# Nanobody design against 4a-hydroxytetrahydrobiopterin dehydratase

A surface that mixes acidic, basic and hydrophobic side chains poses a chemical problem: a binder must cover the nonpolar parts without burying unpaired charges or crowding like ones together. The target here was one such mostly helical surface, on 4a-hydroxytetrahydrobiopterin dehydratase from Bacterioplanes sanyensis, and the binder was a 116-residue nanobody.

Target sequence: MSDKLSDDAIQAALSTLPQWQQQMLQGVAALQKDFRFNDFASAMAFAQQVAKLADEHDHHPQLTITYGHVEVLWWSHDVNGISQRDVRLAELCEGL

Starting nanobody: EVQLVESGGGLVQAGGSLRLSCAASGSISSFKTVGWYRQAPGKQRVVVASISSDGSTIYSNSVKGRFTISRDNAKNTVYLQMNSLKPEDTAVYYCWLLSKGFDDYWGQGTQVTVSS

Structure prediction before any mutation:
Amino acid sequence: MSDKLSDDAIQAALSTLPQWQQQMLQGVAALQKDFRFNDFASAMAFAQQVAKLADEHDHHPQLTITYGHVEVLWWSHDVNGISQRDVRLAELCEGL
Amino acid sequence: EVQLVESGGGLVQAGGSLRLSCAASGSISSFKTVGWYRQAPGKQRVVVASISSDGSTIYSNSVKGRFTISRDNAKNTVYLQMNSLKPEDTAVYYCWLLSKGFDDYWGQGTQVTVSS
């Protein structure tokens, strides 16, 4: 099972994830990226691809969809922070 | 424990093609996702392509339209067909399996060198 990543491990992971950042939400670290699109339909289509990826891996992000934007947050409830699961899914998001 | 052996790397001229193979010592159908990463000189290892158990594929933007990932579950083999190769594709290519528990399994890597 994936353990909670140290701060150093998170920074190392972020060095391979351009435009991703660590975001703290009420004391819980998450990997965050805002994906930009030309319109709402394109944003929704991307969000649906992320949902399929999440269901395939049985690990799910927080998604916020607005006009031209999808904010994706990956974090792991069972470790109350960021684990390797979150890094791998963020990497796969980059090819959607 | 699964062991991975890559083959098919080598030297090729720009515009050329290579087909990488990754033979697994066990069943690849038991893994949720299989794929390829690459590490260019002086760079970190990054995802190239993946194929999930349902057949869904993901490609990095730099290789979309040029590379095709596939798998043959009967042979426990993952393939990467690389067409229209560019010098920027020069890297060590690693076969990768991701278990249901999110354990990574890596091959030793195969060198691909694309000359201009």

Every structure, and every gain, loss or tie described below, was computed rather than measured. Numbering is sequential along each chain, without an antibody scheme. Mutations were always in the binder, and each variant was compared with the parent sequence, the best design up to that point.

## CDR2 and the helical face

With serine 50 to threonine, serine 53 to arginine and phenylalanine 102 to leucine, the predicted complex was far looser than the parent's. No reliable pose emerged. Binder Ser53 had hydrogen-bonded to target Glu56, and binder Phe102 had rested against target His57, His59, Arg85 and Leu89. Disturbing either could have mattered.

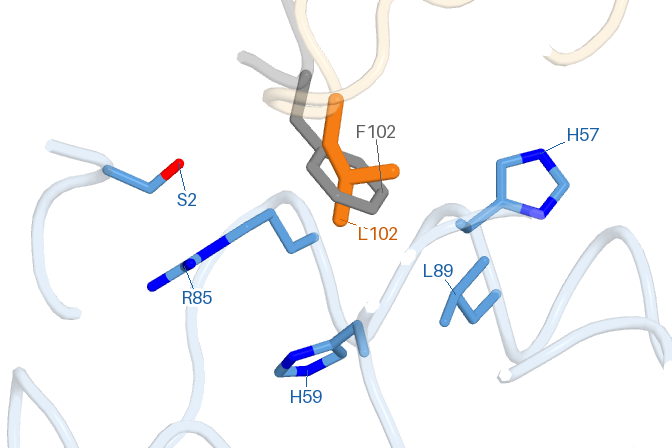
Phenylalanine 102 to leucine near target His57, His59, Arg85 and Leu89, with the old side chain gray, the new one orange and target residues blue. Dashes in these pictures mark polar contacts in a single prediction; some don't hold up in repeat predictions, and the text doesn't count them.

Isoleucine 58 to phenylalanine was expected to weaken the complex greatly. The isoleucine had packed against target Leu92, Gly95 and Leu96, and the variant had no dependable pose. The larger ring may not have fitted with the rest of this binder unchanged.

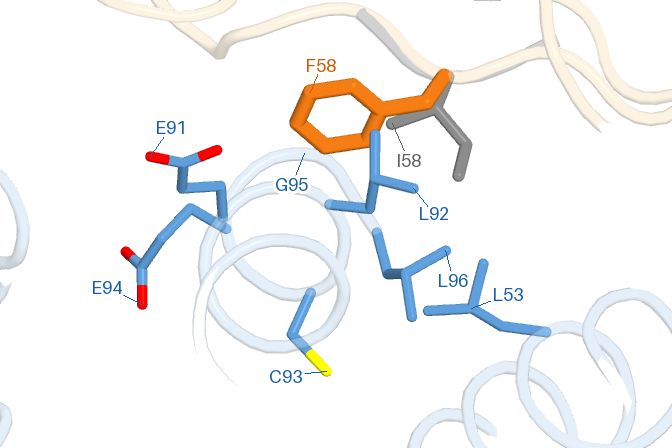
Isoleucine 58 to phenylalanine, laid onto the parent's pose, near target Leu53, Leu92, Gly95 and Leu96.

A variant combining serine 52 to asparagine, aspartate 54 to glycine and serine 56 to threonine was predicted to bind about as strongly as the parent. Binder positions 54 and 56 lost their salt bridge and hydrogen bond to target Lys52. Plausibly in compensation, the asparagine and threonine hydrogen-bonded to target Glu56, and the aspartate's nearby negative charge was gone.

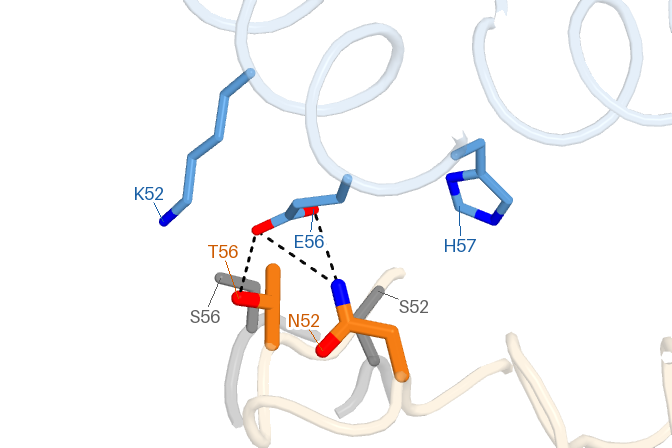
Serine 52 to asparagine and serine 56 to threonine, with target Lys52, Glu56 and His57.

The complex bearing serine 50 to glutamate, isoleucine 58 to valine and aspartate 104 to asparagine was computed to be much looser. Its pose was uncertain. The mutations put a charge near target Leu92, shortened a hydrophobic contact and removed the acid paired with target Arg88, so several causes were possible.

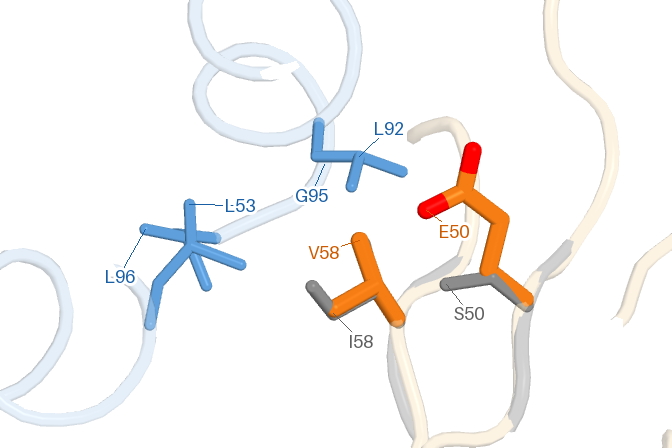
Isoleucine 58 to valine and serine 50 to glutamate, laid onto the parent's pose, near target Leu53, Leu92, Gly95 and Leu96.

Aspartate 54 to glutamate was expected to strengthen the complex, and this variant became the parent. The longer side chain packed against target Glu56, and binder Ser56 gained a hydrogen bond to that residue. Since the salt bridge to target Lys52 vanished and the like charges stayed close, the contacts only partly explained the gain.

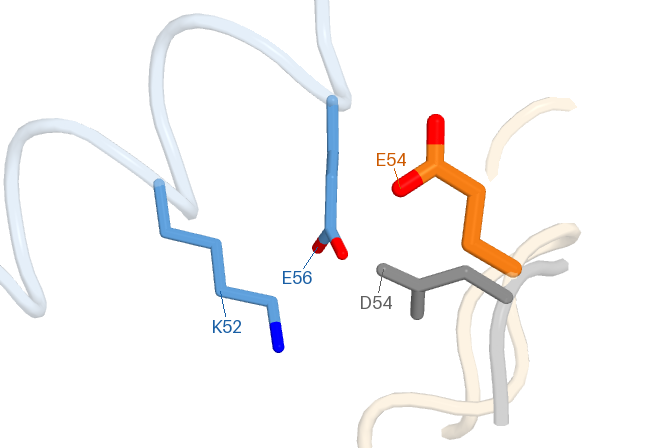
Aspartate 54 to glutamate, with target Lys52 and Glu56.

## The contacts around target His57 and Arg88

A binder with glutamate 54 to alanine, tyrosine 59 to leucine and aspartate 104 to glutamine was predicted to bind more weakly. The alanine made no steady contact, and the glutamine merely lay against target Arg88, where the aspartate had formed a salt bridge. The pose shifted, and binder Tyr37 lost its hydrogen bond to target Glu91. These losses probably outweighed new framework packing on target Leu92.

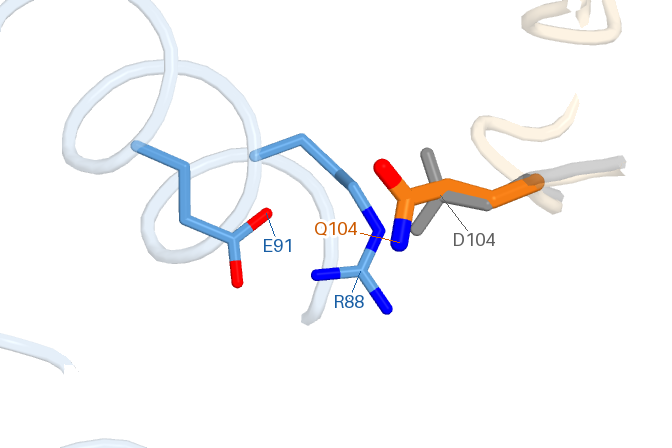
Aspartate 104 to glutamine, with the old binder laid onto the new pose, beside target Arg88 and Glu91.

With threonine 33 to valine, isoleucine 58 to phenylalanine and leucine 98 to glutamate, the modelled complex was tighter, and all three were carried forward. In a shifted pose, the valine packed on target His57 in place of a hydrogen bond, and the ring reached target Lys52, Leu53, Glu56, His57, Leu92 and Leu96. The glutamate formed a salt bridge with target Arg88, to which binder Tyr37 now hydrogen-bonded. The same phenylalanine had fared badly alone, so its fit apparently depended on one or both companion mutations.

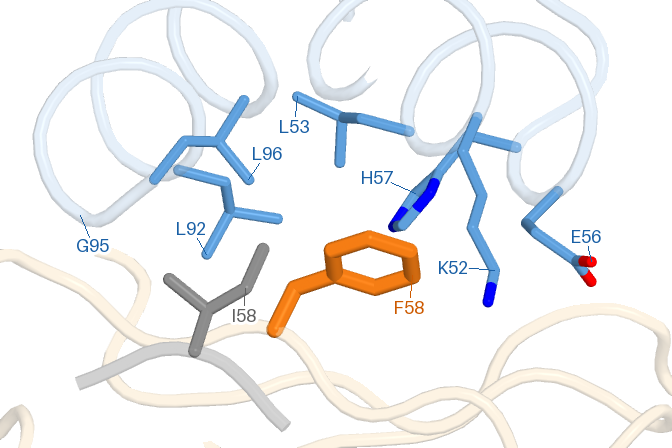
Isoleucine 58 to phenylalanine among target Lys52, Leu53, Glu56, His57, Leu92, Gly95 and Leu96.

Together, lysine 32 to asparagine, phenylalanine 58 to glutamate and phenylalanine 102 to valine were expected to weaken the complex sharply. The valine kept a backbone hydrogen bond to target Met1, but the asparagine only grazed target Glu56. The glutamate lost most of the ring's packing and brought a like charge near target Glu56, a probable contributor.

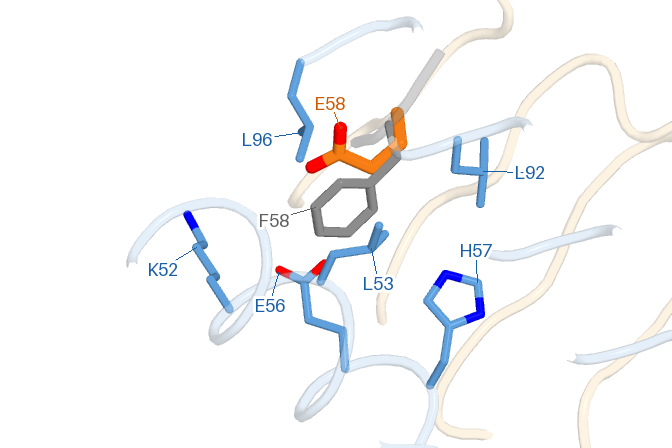
Phenylalanine 58 to glutamate among target Lys52, Leu53, Glu56, His57, Leu92 and Leu96.

The variant with valine 33 to aspartate was predicted to bind far more weakly. It could not be placed with confidence. The valine had packed on target His57, and an acid there would presumably have shed water at a cost while approaching target Glu56.

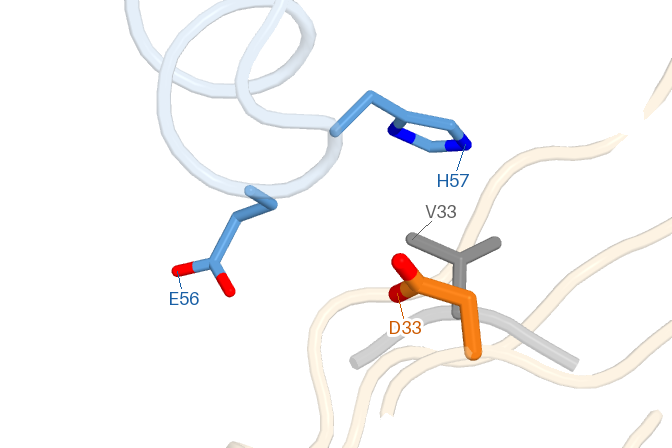
Valine 33 to aspartate, laid onto the parent's pose, near target Glu56 and His57.

The computed complex with tyrosine 59 to phenylalanine, glutamate 98 to glutamine and serine 99 to aspartate was much looser. No trustworthy pose was found. Binder positions 59 and 99 had scarcely touched the target, making the loss of the charge paired with target Arg88 the leading suspect, though it was not tested alone.

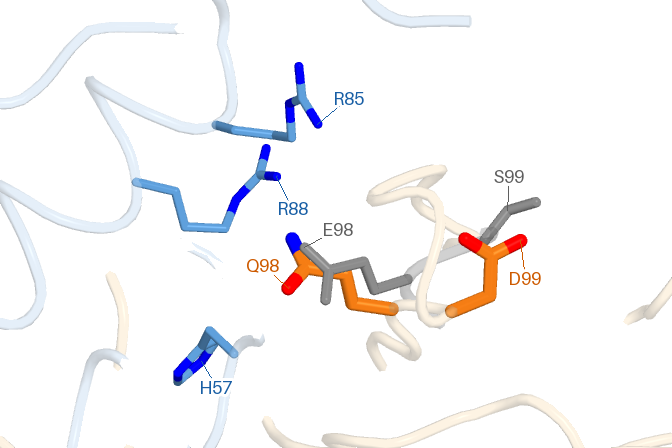
Glutamate 98 to glutamine and serine 99 to aspartate, with target His57, Arg85 and Arg88.

## The edge formed by target Lys52 and Glu56

Serine 52 to aspartate was expected to weaken the complex severely. The serine had hydrogen-bonded to target Glu56, and the variant had no settled pose. Similarly sized but neutral asparagine had been tolerated in an earlier combination, which pointed to repulsion between the carboxylates.

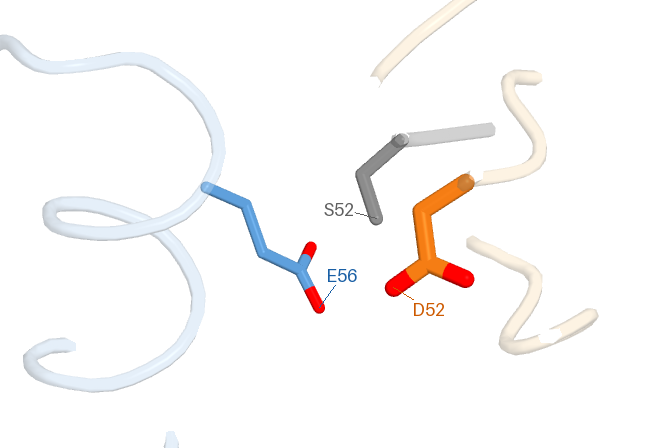
Serine 52 to aspartate beside target Glu56.

A binder with serine 50 to threonine, glutamate 54 to aspartate and serine 56 to phenylalanine was predicted to bind more strongly, and became the parent. The threonine kept a hydrogen bond to target His57 and added packing on target Leu92, while the ring lay against target Lys52 and Glu56. This extra packing may have offset the restored aspartate's unfavorable charge near target Glu56.

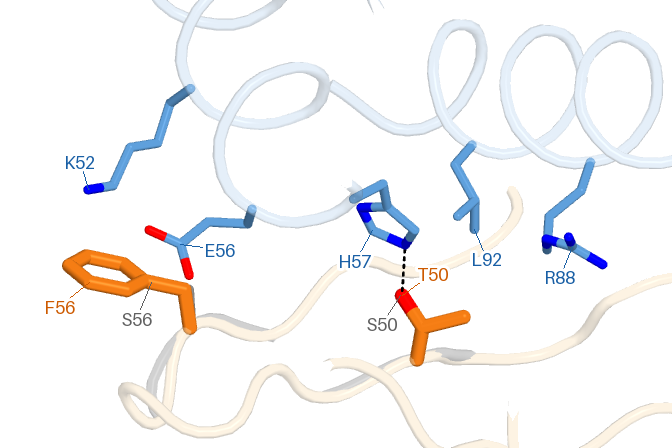
Serine 50 to threonine and serine 56 to phenylalanine, with target Lys52, Glu56, His57, Arg88 and Leu92.

The modelled complex bearing serine 52 to threonine, phenylalanine 56 to serine and tyrosine 59 to phenylalanine was about as tight as that of the parent, which was retained. The threonine preserved the hydrogen bond to target Glu56, and binder position 59 stayed peripheral. The new serine hydrogen-bonded to target Lys52, suggesting that the ring at binder position 56 was replaceable.

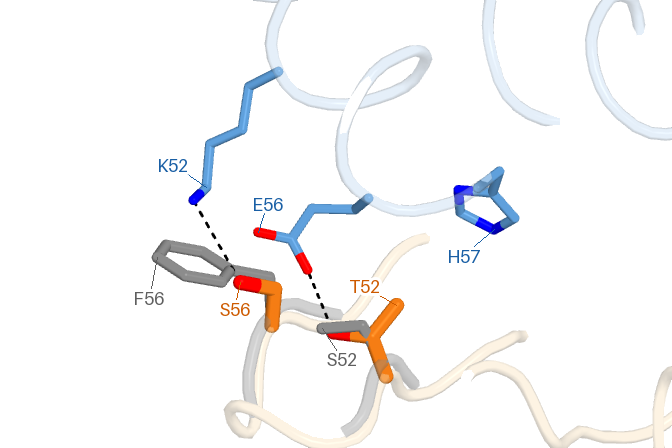
Phenylalanine 56 to serine and serine 52 to threonine, with target Lys52, Glu56 and His57.

Phenylalanine 56 to lysine, phenylalanine 58 to lysine and phenylalanine 102 to asparagine were expected to weaken the complex greatly. The pose was unresolved. Exchanging rings for positive charges near target Lys52 and the leucines plausibly cost packing and added repulsion.

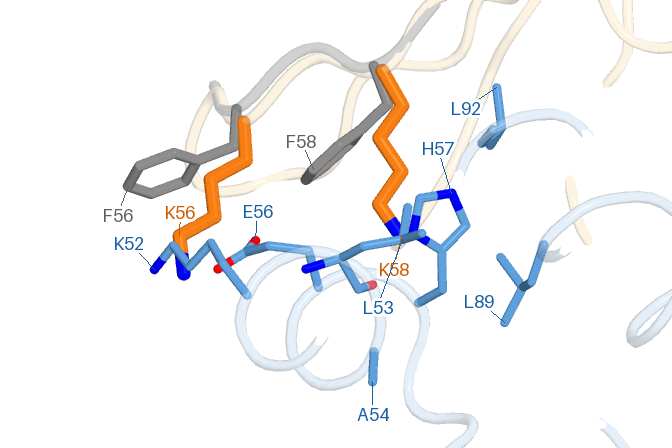
Phenylalanines 58 and 56 to lysine, laid onto the parent's pose, near target Lys52, Leu53, Glu56, His57 and Leu92.

## Target His57 and the neighboring leucines

The variant with valine 33 to tyrosine was predicted to bind far more weakly. It gave no convincing pose. The space against target His57, which had accommodated threonine and valine, was probably too small for the ring.

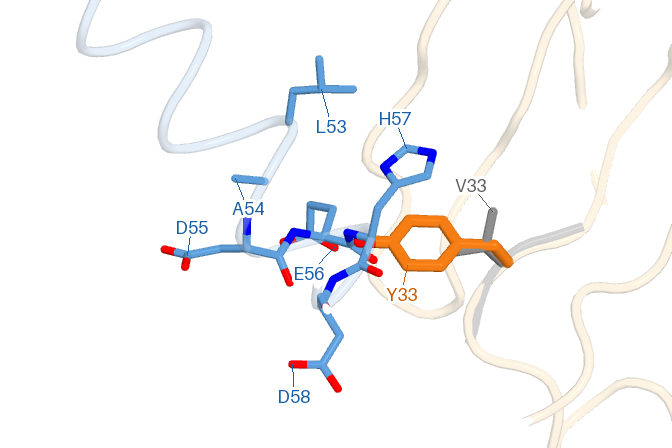
Valine 33 to tyrosine, laid onto the parent's pose, near target Leu53 through Asp58.

With phenylalanine 58 to glutamate alone, the computed complex was looser. The glutamate still touched target Leu53 and Leu92 but lost the ring's other contacts, and binder Tyr37 lost its hydrogen bond to target Arg88. A carboxylate seemed a poor cover for this partly hydrophobic patch.

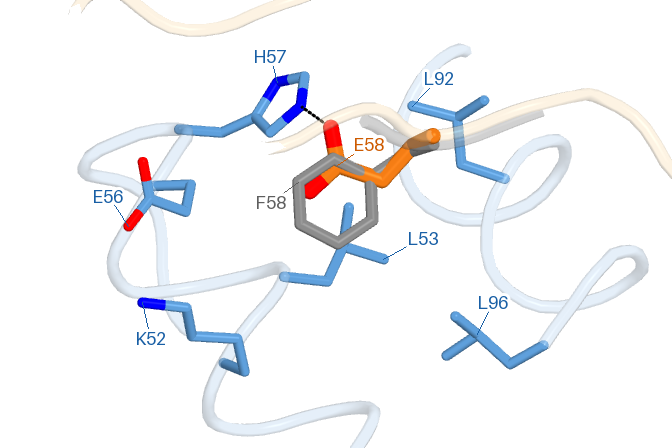
Phenylalanine 58 to glutamate among target Lys52, Leu53, Glu56, His57, Leu92 and Leu96.

Lysine 32 to glutamate, serine 52 to asparagine and phenylalanine 58 to arginine were expected to weaken the complex markedly. No clear pose was obtained. Binder Lys32 had hydrogen-bonded to the backbone of target Asp55 and packed on Glu56, so reversing its charge may have compounded the loss of the ring.

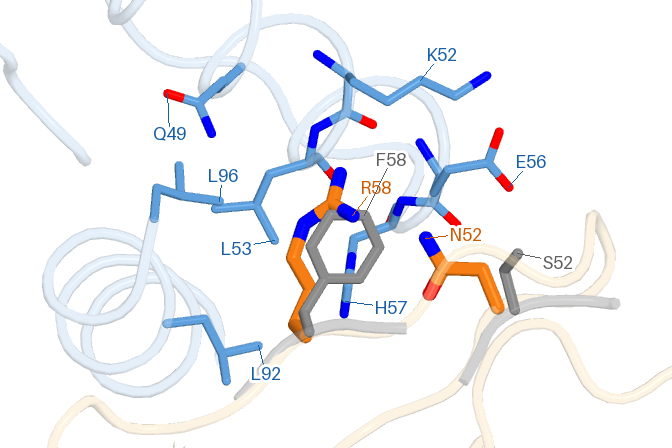
Phenylalanine 58 to arginine and serine 52 to asparagine, laid onto the parent's pose, near target Lys52, Leu53, Glu56, His57, Leu92 and Leu96.

## The whole interface

The best design differed from the start by Val33, Thr50, Phe56, Phe58 and Glu98. It had a confidently modelled interface and was predicted to bind far more strongly than the starting nanobody.

Final nanobody: EVQLVESGGGLVQAGGSLRLSCAASGSISSFKVVGWYRQAPGKQRVVVATISSDGFTFYSNSVKGRFTISRDNAKNTVYLQMNSLKPEDTAVYYCWLESKGFDDYWGQGTQVTVSS

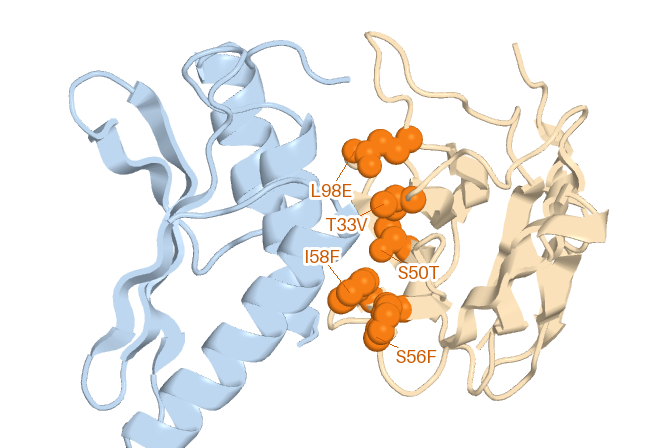
The final complex, with the target pale blue, the binder pale orange and side chains that differ from the start as orange spheres.

The predictions favored phenylalanine at binder position 58, over target Leu53, Leu92 and Leu96, but only once Val33 and Glu98 accompanied it. Target His57 suited compact neighbors, with binder Val33 packing and Thr50 hydrogen-bonding. Target Arg85 and Arg88 favored an acid, supplied by binder Glu98, with framework Tyr37, Val47 and Trp96 also contacting Arg88. Target Glu56 favored a small neutral hydrogen-bond donor at binder position 52 and lay against binder Lys32. Binder positions 54 and 56 were more permissive.

The predictions disfavored charge at binder position 58, aspartate at 33 or 52, and a bulky ring at 33. Combinations that neutralized the acid paired with target Arg88 also fared poorly.